Designing a minibinder against RNA polymerase subunit Rpo5

The target is DNA-directed RNA polymerase subunit Rpo5 from Candidatus Woesearchaeota archaeon.

Target sequence: MPKTIKIQDHILVPKHVLLTKEEAQALFSKYNITPSQMPMISAKDPAIKELNAEVGDVIKVLRNSQTEKDAVFFRIVKAD

Starting binder sequence: SLERHADAFADQFLNLGGYYGERDDVKGLKNALNMVLNSVERMYPKEKRMVRDLRELADLIVEFVQ

The predicted pose of the binder on its target:
Amino acid sequence: MPKTIKIQDHILVPKHVLLTKEEAQALFSKYNITPSQMPMISAKDPAIKELNAEVGDVIKVLRNSQTEKDAVFFRIVKAD
Amino acid sequence: SLERHADAFADQFLNLGGYYGERDDVKGLKNALNMVLNSVERMYPKEKRMVRDLRELADLIVEFVQ
């Protein structure tokens, strides 16, 4: 069905990117943060389920809106 | 411009999808999404486009979880 859009393509859904382990480690070191300080996201969240993320992986969220251009934040995949 | 509020509601919808999808509870998901949508319509009665976009997203999430 060419008219069916994916959740990740919906206008209200920001882009979700799975970081490599090296990228996640660089993030933690650069900003002197620990995983426990990060908001969590379920591996089954519709925005990331197709990324096949594992518990402990870091998701980069890219929001580009008229109000908050180039906003970036991070979430860690939690166990359920 | 209510773009920031729409983003917050969309994030809430995605979280509900994960929570209820994890529990295989489509009925609970539909009920929770409808409750939030009804509240959004009451709080922002003139924001027809935002409500339409949120309803579209809710439908996609329900279909994904099914």
């Amino acid at each position: 069905m060419p008219k069916t859009i994916k959740i990740q393509d919906h206008i209200l859904v920001p882009k979700h990117v799975l970081l490599t382990k090296e990228e996640a480690q660089a993030l933690f070191s650069k900003y002197n943060i620990t995983p426990s300080q990060m908001p969590m996201i379920s591996a089954k969240d519709p925005a990331i389920k197709e990324l096949n993320a594992e518990v402990g992986d870091v998701i980069k969220v890219l929001r580009n809106s008229q109000t908050e251009k180039d906003a970036v934040f991070f979430r860690i995949v939690k166990a359920d | 411009s209510l773009e920031r509020h729409a983003d917050a509601f969309a994030d809430q919808f995605l979280n509900l999808g994960g929570y209820y999808g994890e529990r295989d509870d489509v009925k609970g998901l539909k009920n929770a999404l409808n409750m939030v949508l009804n509240s959004v319509e009451r709080m922002y009665p003139k924001e027809k486009r935002m409500v339409r976009d949120l309803r579209e997203l809710a439908d996609l999430i329900v279909e994904f979880v099914q």

All structures and outcomes here are computed predictions, and none has been measured in an experiment.

What does L54F, in the binder's third helix, do to the starting design? The modelled interface holds about level. Both leucine and phenylalanine rest against the target's Leu12, and although binder Leu57 now reaches that residue too, the larger ring brings no clear benefit. The starting design remains the parent sequence, the best so far, on which the next round builds.

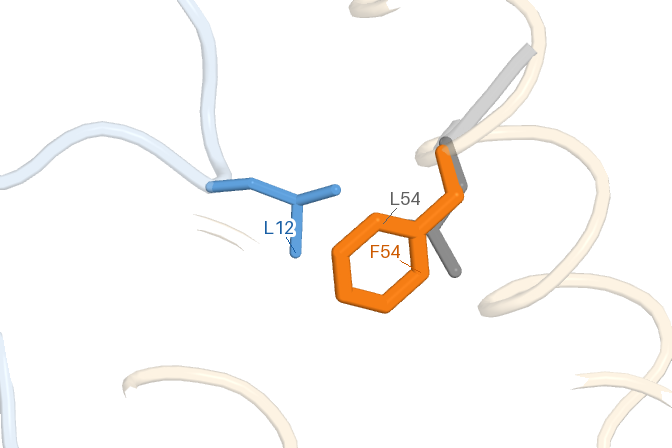
L54F beside target Leu12, with the old side chain in gray, the new one in orange and the target in blue. Each close-up shows one of several predicted models, with close polar atoms joined by dashes; a bond that most other predictions lack is treated as absent in the text.

How do E3Q and D11Y in the first helix fare alongside L54W? Together they make the modelled interface deteriorate, and they are dropped. Binder Gln3 loses the glutamate's contacts with target Ser65 and Gln66, while Trp54 stays on target Leu12. Binder Tyr11 trades a salt bridge to target Arg75 for packing against Pro14, Val61 and Phe73. The lost charge pair may matter, but no swap is tested alone.

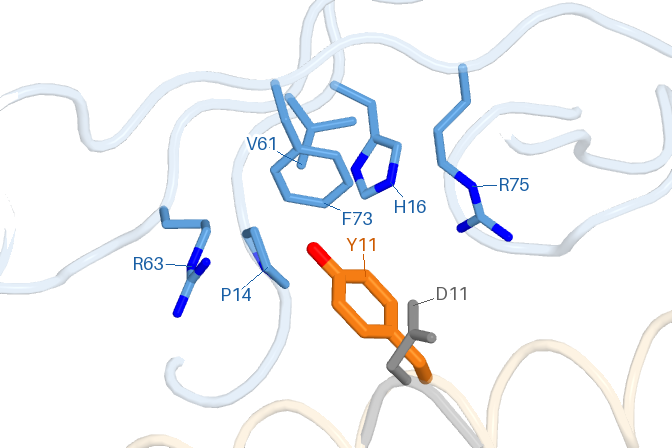
D11Y among target Pro14, Val61, Phe73 and Arg75.

What comes of adding a hydroxyl near the end of the third helix with F64Y? The modelled interface is essentially unchanged. The ring still lies against target Ile7, Pro46 and Lys49, and it gains a hydrogen bond to the backbone of Lys44. That bond may only repay the cost of taking the hydroxyl out of water. The parent sequence keeps Phe64.

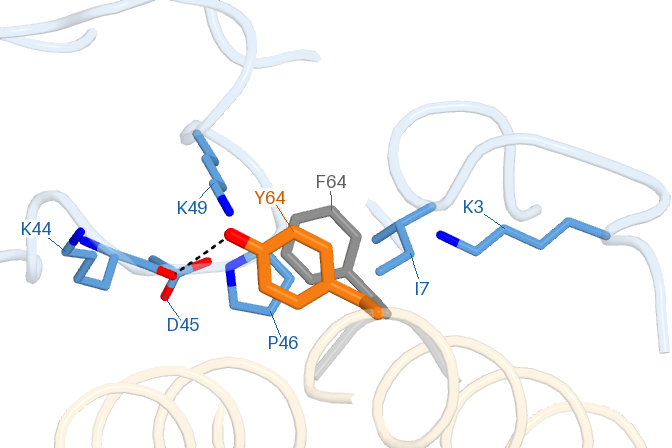
F64Y with target Ile7, Lys44, Pro46 and Lys49.

Does G21A, in the first helix, make a difference? Yes, the modelled interface improves, and Ala21 joins the parent sequence. Glycine has no lasting contact here, whereas alanine's methyl group meets target Lys44. Next door, binder Glu22 gains a hydrogen bond to target Ser42 and a salt bridge to Lys78. Alanine favors a helix more than glycine does, so it may also steady this stretch.

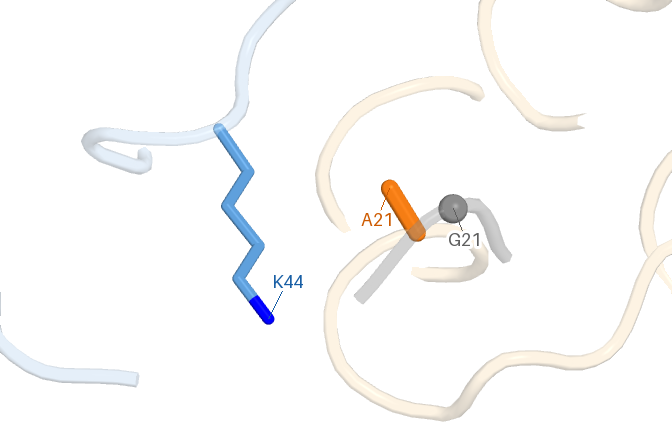
G21A next to target Lys44.

What if E22R, L54F, L57Y and L60W arrive together? The modelled interface deteriorates sharply, with no reliable placement of the binder, and the set is discarded. In the parent sequence, Glu22 pairs with target Lys78, which arginine would be expected to repel. Binder Leu57 and Leu60 both sit against target His10, where large rings may not fit.

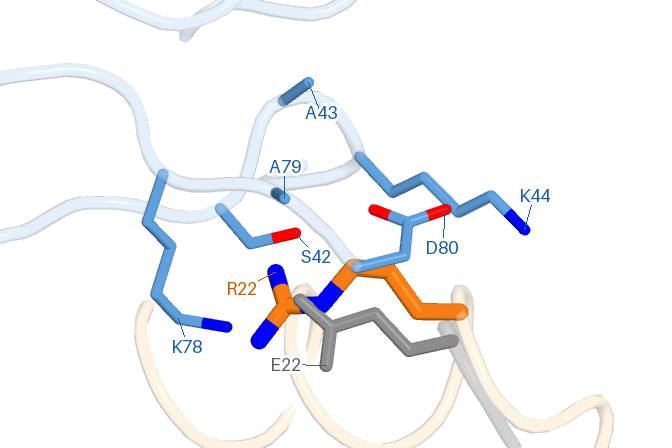
E22R, laid onto the earlier design's pose, near target Ser42, Lys78 and Asp80.

How does the binder respond to D7E, D53T, E56W and L57Q? A large deterioration of the modelled interface follows, so the parent sequence stands. With the variant's position uncertain, only the old contacts offer clues. Binder Asp7 forms a salt bridge with target Arg63, while Asp53, Glu56 and Leu57 all engage target His10. Disturbing both sites at once is a plausible cause.

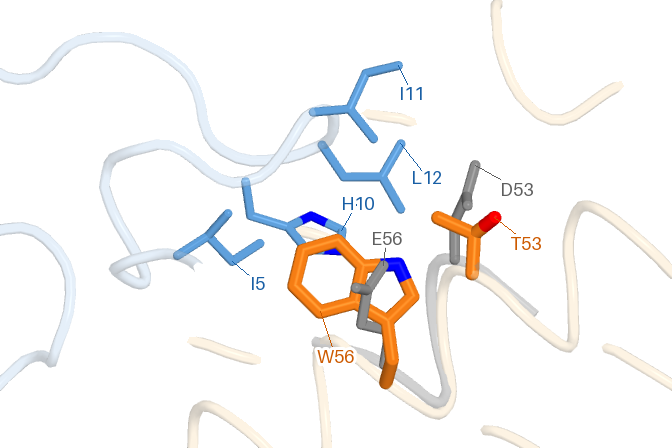
E56W and D53T, laid onto the earlier design's pose, by target His10, Ile11 and Leu12.

What is the effect of R4S, near the start of the first helix? The modelled interface deteriorates, and Arg4 stays. The binder's long, positive arginine lies against target Glu68 and forms a salt bridge with it. Serine is short and neutral and keeps no steady contact, which suggests that the charge pair is useful.

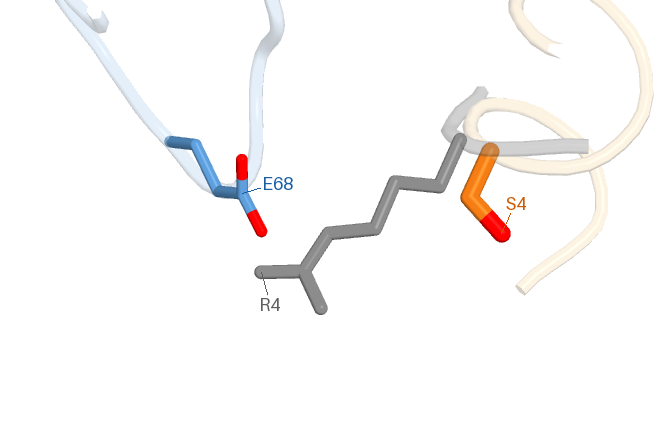
R4S beside target Glu68.

What happens when G18Y puts a ring on the first helix? This single swap makes the modelled interface deteriorate severely, and it is rejected. Binder Gly18 only grazes target Ser42, Lys44, Asp45 and Pro46, yet with tyrosine the binder cannot be placed confidently. The helix probably passes so close to this loop that a side chain is hard to accommodate.

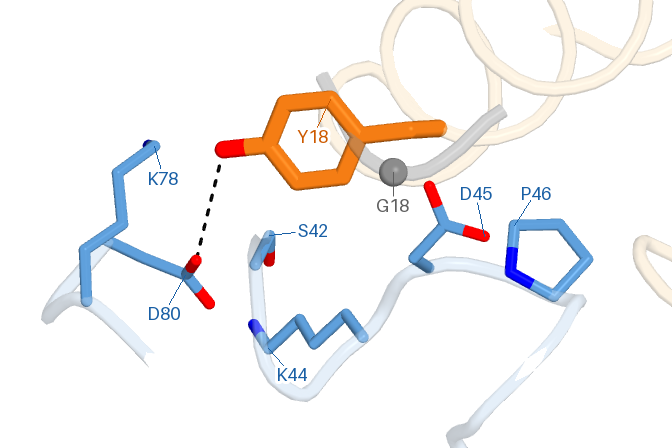
G18Y with target Ser42, Lys44, Asp45 and Pro46.

Where do E3T, A6L, G18W and F64W lead? The modelled interface deteriorates greatly, and none is kept. New contacts do form: binder Thr3 hydrogen-bonds to target Thr67, Leu6 meets target Leu12, and Trp18 lies against target Ser42, Lys44 and Asp80. However, binder Ala10, Leu14, Ala21 and position 64 lose target Leu12, Ala47, Lys44 and Lys49, respectively. Given the previous round, Trp18 may be levering the helix out of place.

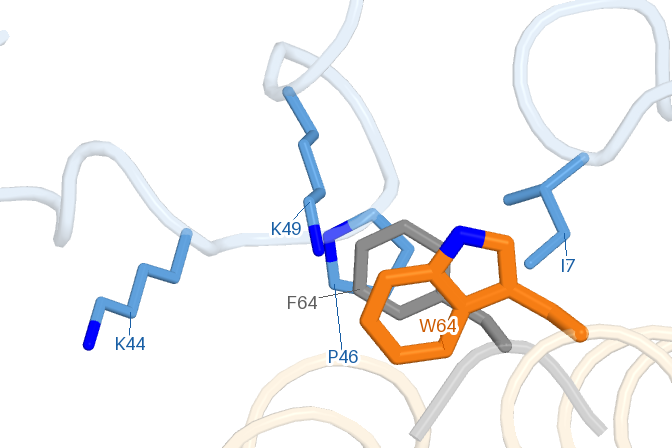
F64W among target Ile7, Pro46 and Lys49.

What about H5D, S39A and F64S, one in each helix? The modelled interface improves, and all three enter the parent sequence. Binder positions 5 and 39 have no steady target contact before or after. Ser64 gives up the ring's packing against target Ile7, Pro46 and Lys49 and makes a backbone hydrogen bond to Lys49. These contacts do not readily explain the gain.

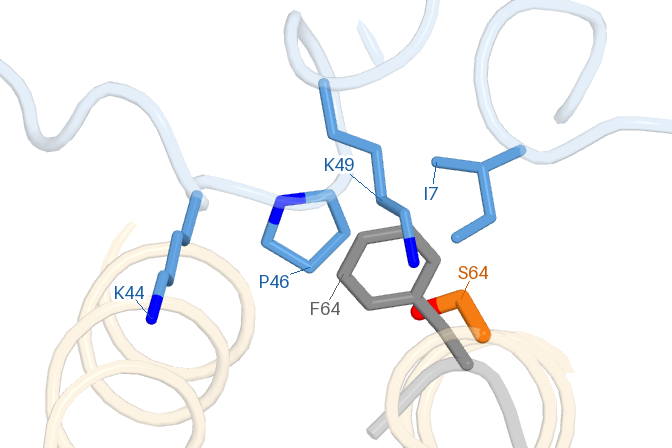
F64S near target Ile7, Pro46 and Lys49.

How do L14P, G18I, D53Q and L57F work out? The modelled interface deteriorates steeply, leaving no dependable pose, and the swaps are set aside. Binder Leu14 normally covers target Val13, Pro46 and Ala47, and proline would likely both reduce that packing and distort the helix. Ile18 may crowd the target loop, while the other two swaps alter residues that meet target His10.

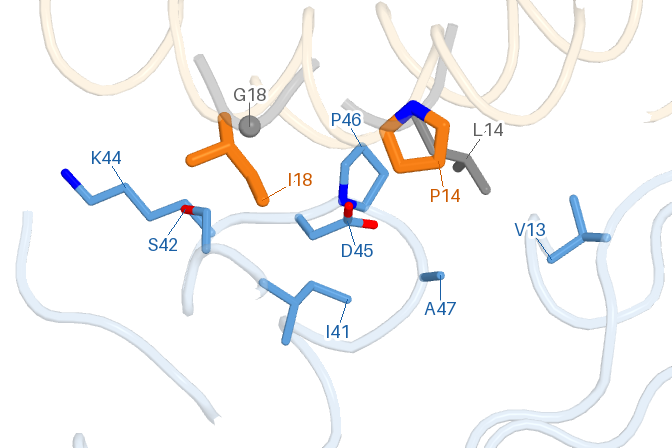
L14P and G18I, laid onto the earlier design's pose, near target Val13, Asp45, Pro46 and Ala47.

What follows from A10W, L14N and E22Y, all in the first helix? The modelled interface deteriorates heavily, and the parent sequence is retained. No trustworthy pose emerges, so the reasons are inferred. Tryptophan may be too large where binder Ala10 meets target Leu12, Asn14 brings a polar group to a hydrophobic patch, and Tyr22 cannot form the salt bridge to target Lys78.

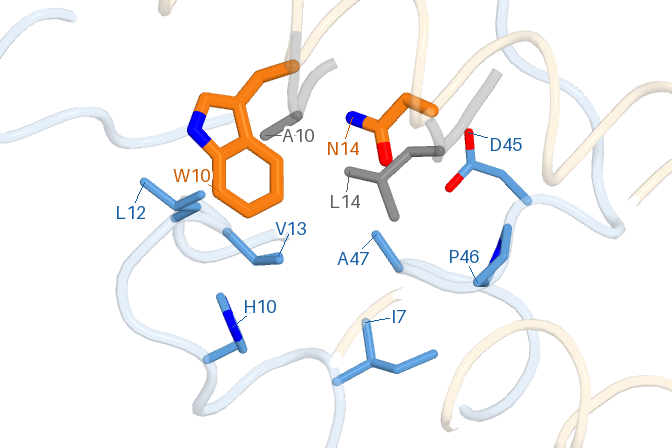
L14N and A10W, laid onto the earlier design's pose, by target Leu12, Val13, Pro46 and Ala47.

What does a round of N15S, L54F, V62I and S64V bring? It improves the modelled interface and supplies the new parent sequence. Binder Val64 keeps the backbone bond to target Lys49 and adds hydrophobic contact with Ile7 and Pro46. Like their predecessors, binder Ser15 skims target Asp45, Phe54 rests on target Leu12, and Ile62 has no steady partner. Elsewhere, binder Leu57 gains target Ile7 and Leu12, and Glu3 hydrogen-bonds to target Ser65. Valine is a plausible contributor, though its effect is not isolated.

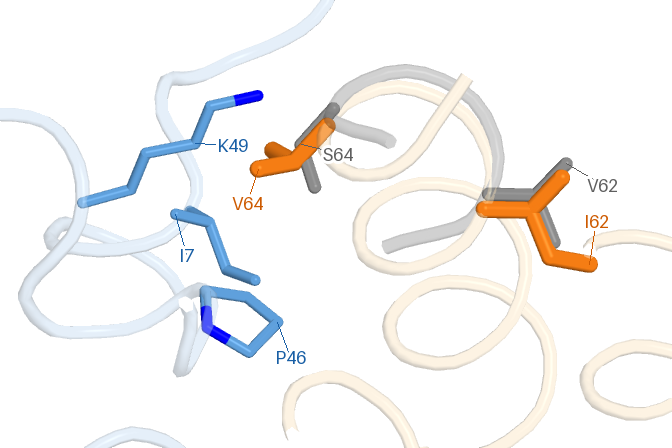
S64V and V62I with target Ile7, Pro46 and Lys49.

How does the design take E22H, D53T, L57N and V65L? Its modelled interface deteriorates drastically, with no convincing pose, and the swaps are not carried forward. Histidine probably weakens the pairing that binder Glu22 makes with target Lys78, and polar Asn57 seems a poor substitute for leucine against target Ile7, His10 and Leu12. Changes to binder Asp53, bonded to His10, and Val65, at the fringe of target Pro46, could also contribute.

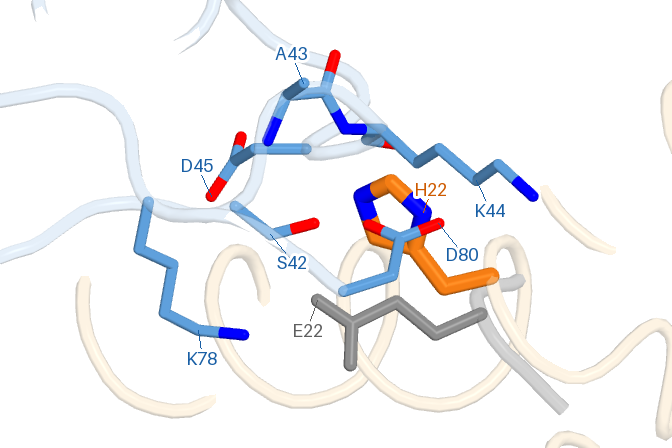
E22H, laid onto the earlier design's pose, beside target Ser42, Lys78 and Asp80.

What does G18N do by itself? The modelled interface deteriorates by a wide margin, so glycine stays. Binder Asn18 presses against target Asp45, and distant contacts shift: binder Glu3 loses its bond to target Ser65, and Asp7 loses target Arg63, which pairs with binder Asp11 instead. Even a medium-sized side chain here appears to disturb the seating of the first helix.

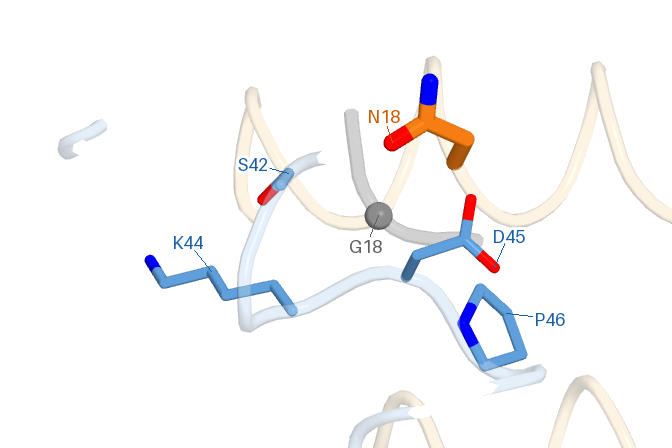
G18N among target Ser42, Lys44, Asp45 and Pro46.

And if G18N is combined with E22Q and F54V? Again the modelled interface deteriorates strongly against the parent sequence, which is kept. The same shifts appear along the first helix, so Asn18 may be enough to explain the result. In addition, neutral Gln22 touches target Ser42 but loses the salt bridge to Lys78, and the shorter Val54 hardly reaches target Leu12.

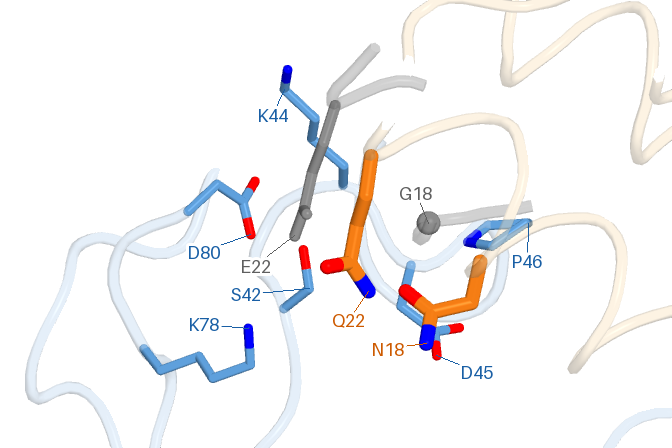
E22Q and G18N with target Ser42, Asp45, Lys78 and Asp80.

What results from D7Y, F54L and V64F? The modelled interface deteriorates, and the trio is dropped. Binder Tyr7 lies against target Leu12 and Arg63 and bonds to the backbone of Asn64, but gives up the salt bridge. Binder Leu54 still meets target Leu12, and Phe64 covers target Ile7, Pro46 and Lys49 without the backbone bond. Binder Leu57 also loses target Ile7 and Leu12. The new contacts apparently fail to offset these losses.

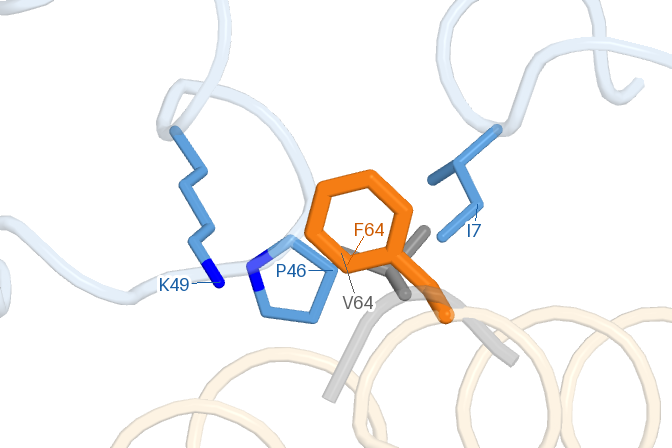
V64F beside target Ile7, Pro46 and Lys49.

How do the conservative swaps D53E, E56D and L60I turn out? The modelled interface deteriorates sharply, and the parent sequence is unchanged. All three positions keep their contacts around target His10, so the local picture does not explain the drop. Farther away, binder Asp11 switches from target Arg75 to Arg63, and Val64 loses target Ile7, hinting at a shift in how the binder sits.

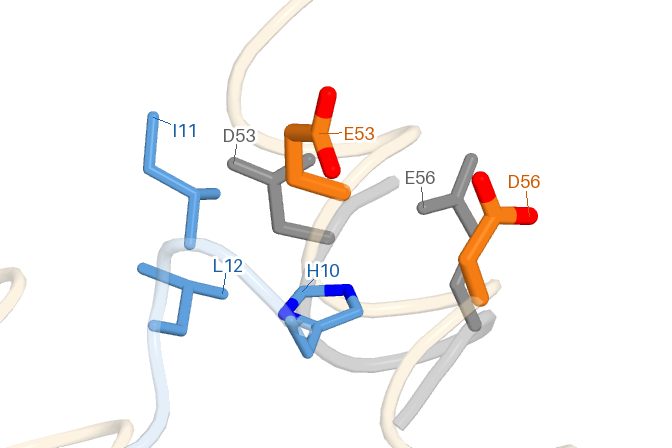
D53E and E56D by target His10, Ile11 and Leu12.

What do E56T, L57S and E63Q do along the third helix? They cause a large deterioration of the modelled interface and are discarded, as the binder's placement becomes uncertain. In the parent sequence, Glu56 and Glu63 only brush target His10 and Thr4, whereas Leu57 nestles against target Ile7, His10 and Leu12. Losing that leucine is the likeliest cause, though it is not tested alone.

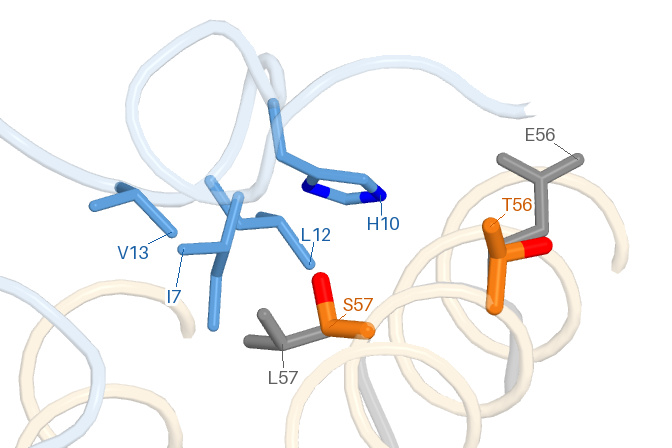
L57S and E56T, laid onto the earlier design's pose, near target Ile7, His10 and Leu12.

The best design overall is the one from the round of N15S, L54F, V62I and S64V, which also inherits H5D, G21A and S39A. Its modelled interface is greatly improved over the start and is predicted with confidence.

Final binder sequence: SLERDADAFADQFLSLGGYYAERDDVKGLKNALNMVLNAVERMYPKEKRMVRDFRELADLIIEVVQ

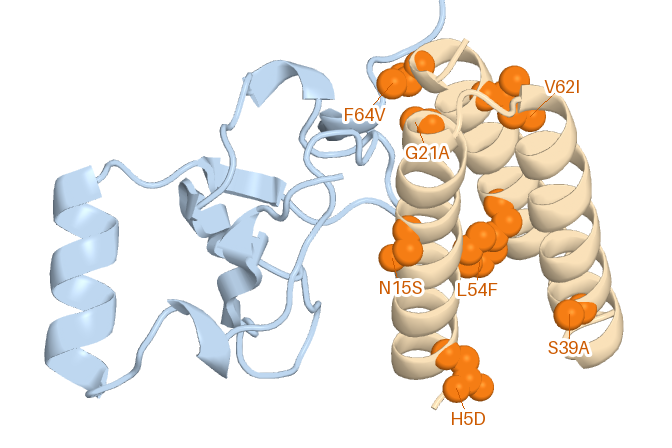
The final complex, with the target in pale blue, the binder in pale orange and side chains that differ from the start as orange spheres.

What, then, does this target want from a binder? The predictions favor hydrophobic cover for the target's Ile5, Ile7, His10, Leu12, Val13, Pro46 and Ala47. The binder provides it with Ala10 and Leu14 on its first helix and Phe54, Leu57, Leu60, Ile61 and Val64 on its third. Leucine serves about as well as phenylalanine at position 54, and position 64 does not need a ring.

Around that patch, the predictions favor complementary charges: binder Asp7, Asp11 and Glu22 opposite target Arg63, Arg75 and Lys78, respectively. Binder Asp53 adds a backbone hydrogen bond to target His10. Arginine is preferred to serine at binder position 4, although its salt bridge to target Glu68 is not among the final design's steady contacts.

Beside the target loop from Ser42 to Pro46, the predictions favor small binder residues, with glycine at 18 and alanine at 21. The clearest thing to avoid is a medium or large side chain at position 18. Combinations that put polar residues in place of binder Leu14 or Leu57, or remove the acids that form salt bridges, also fare poorly, although that evidence comes only from swaps made together.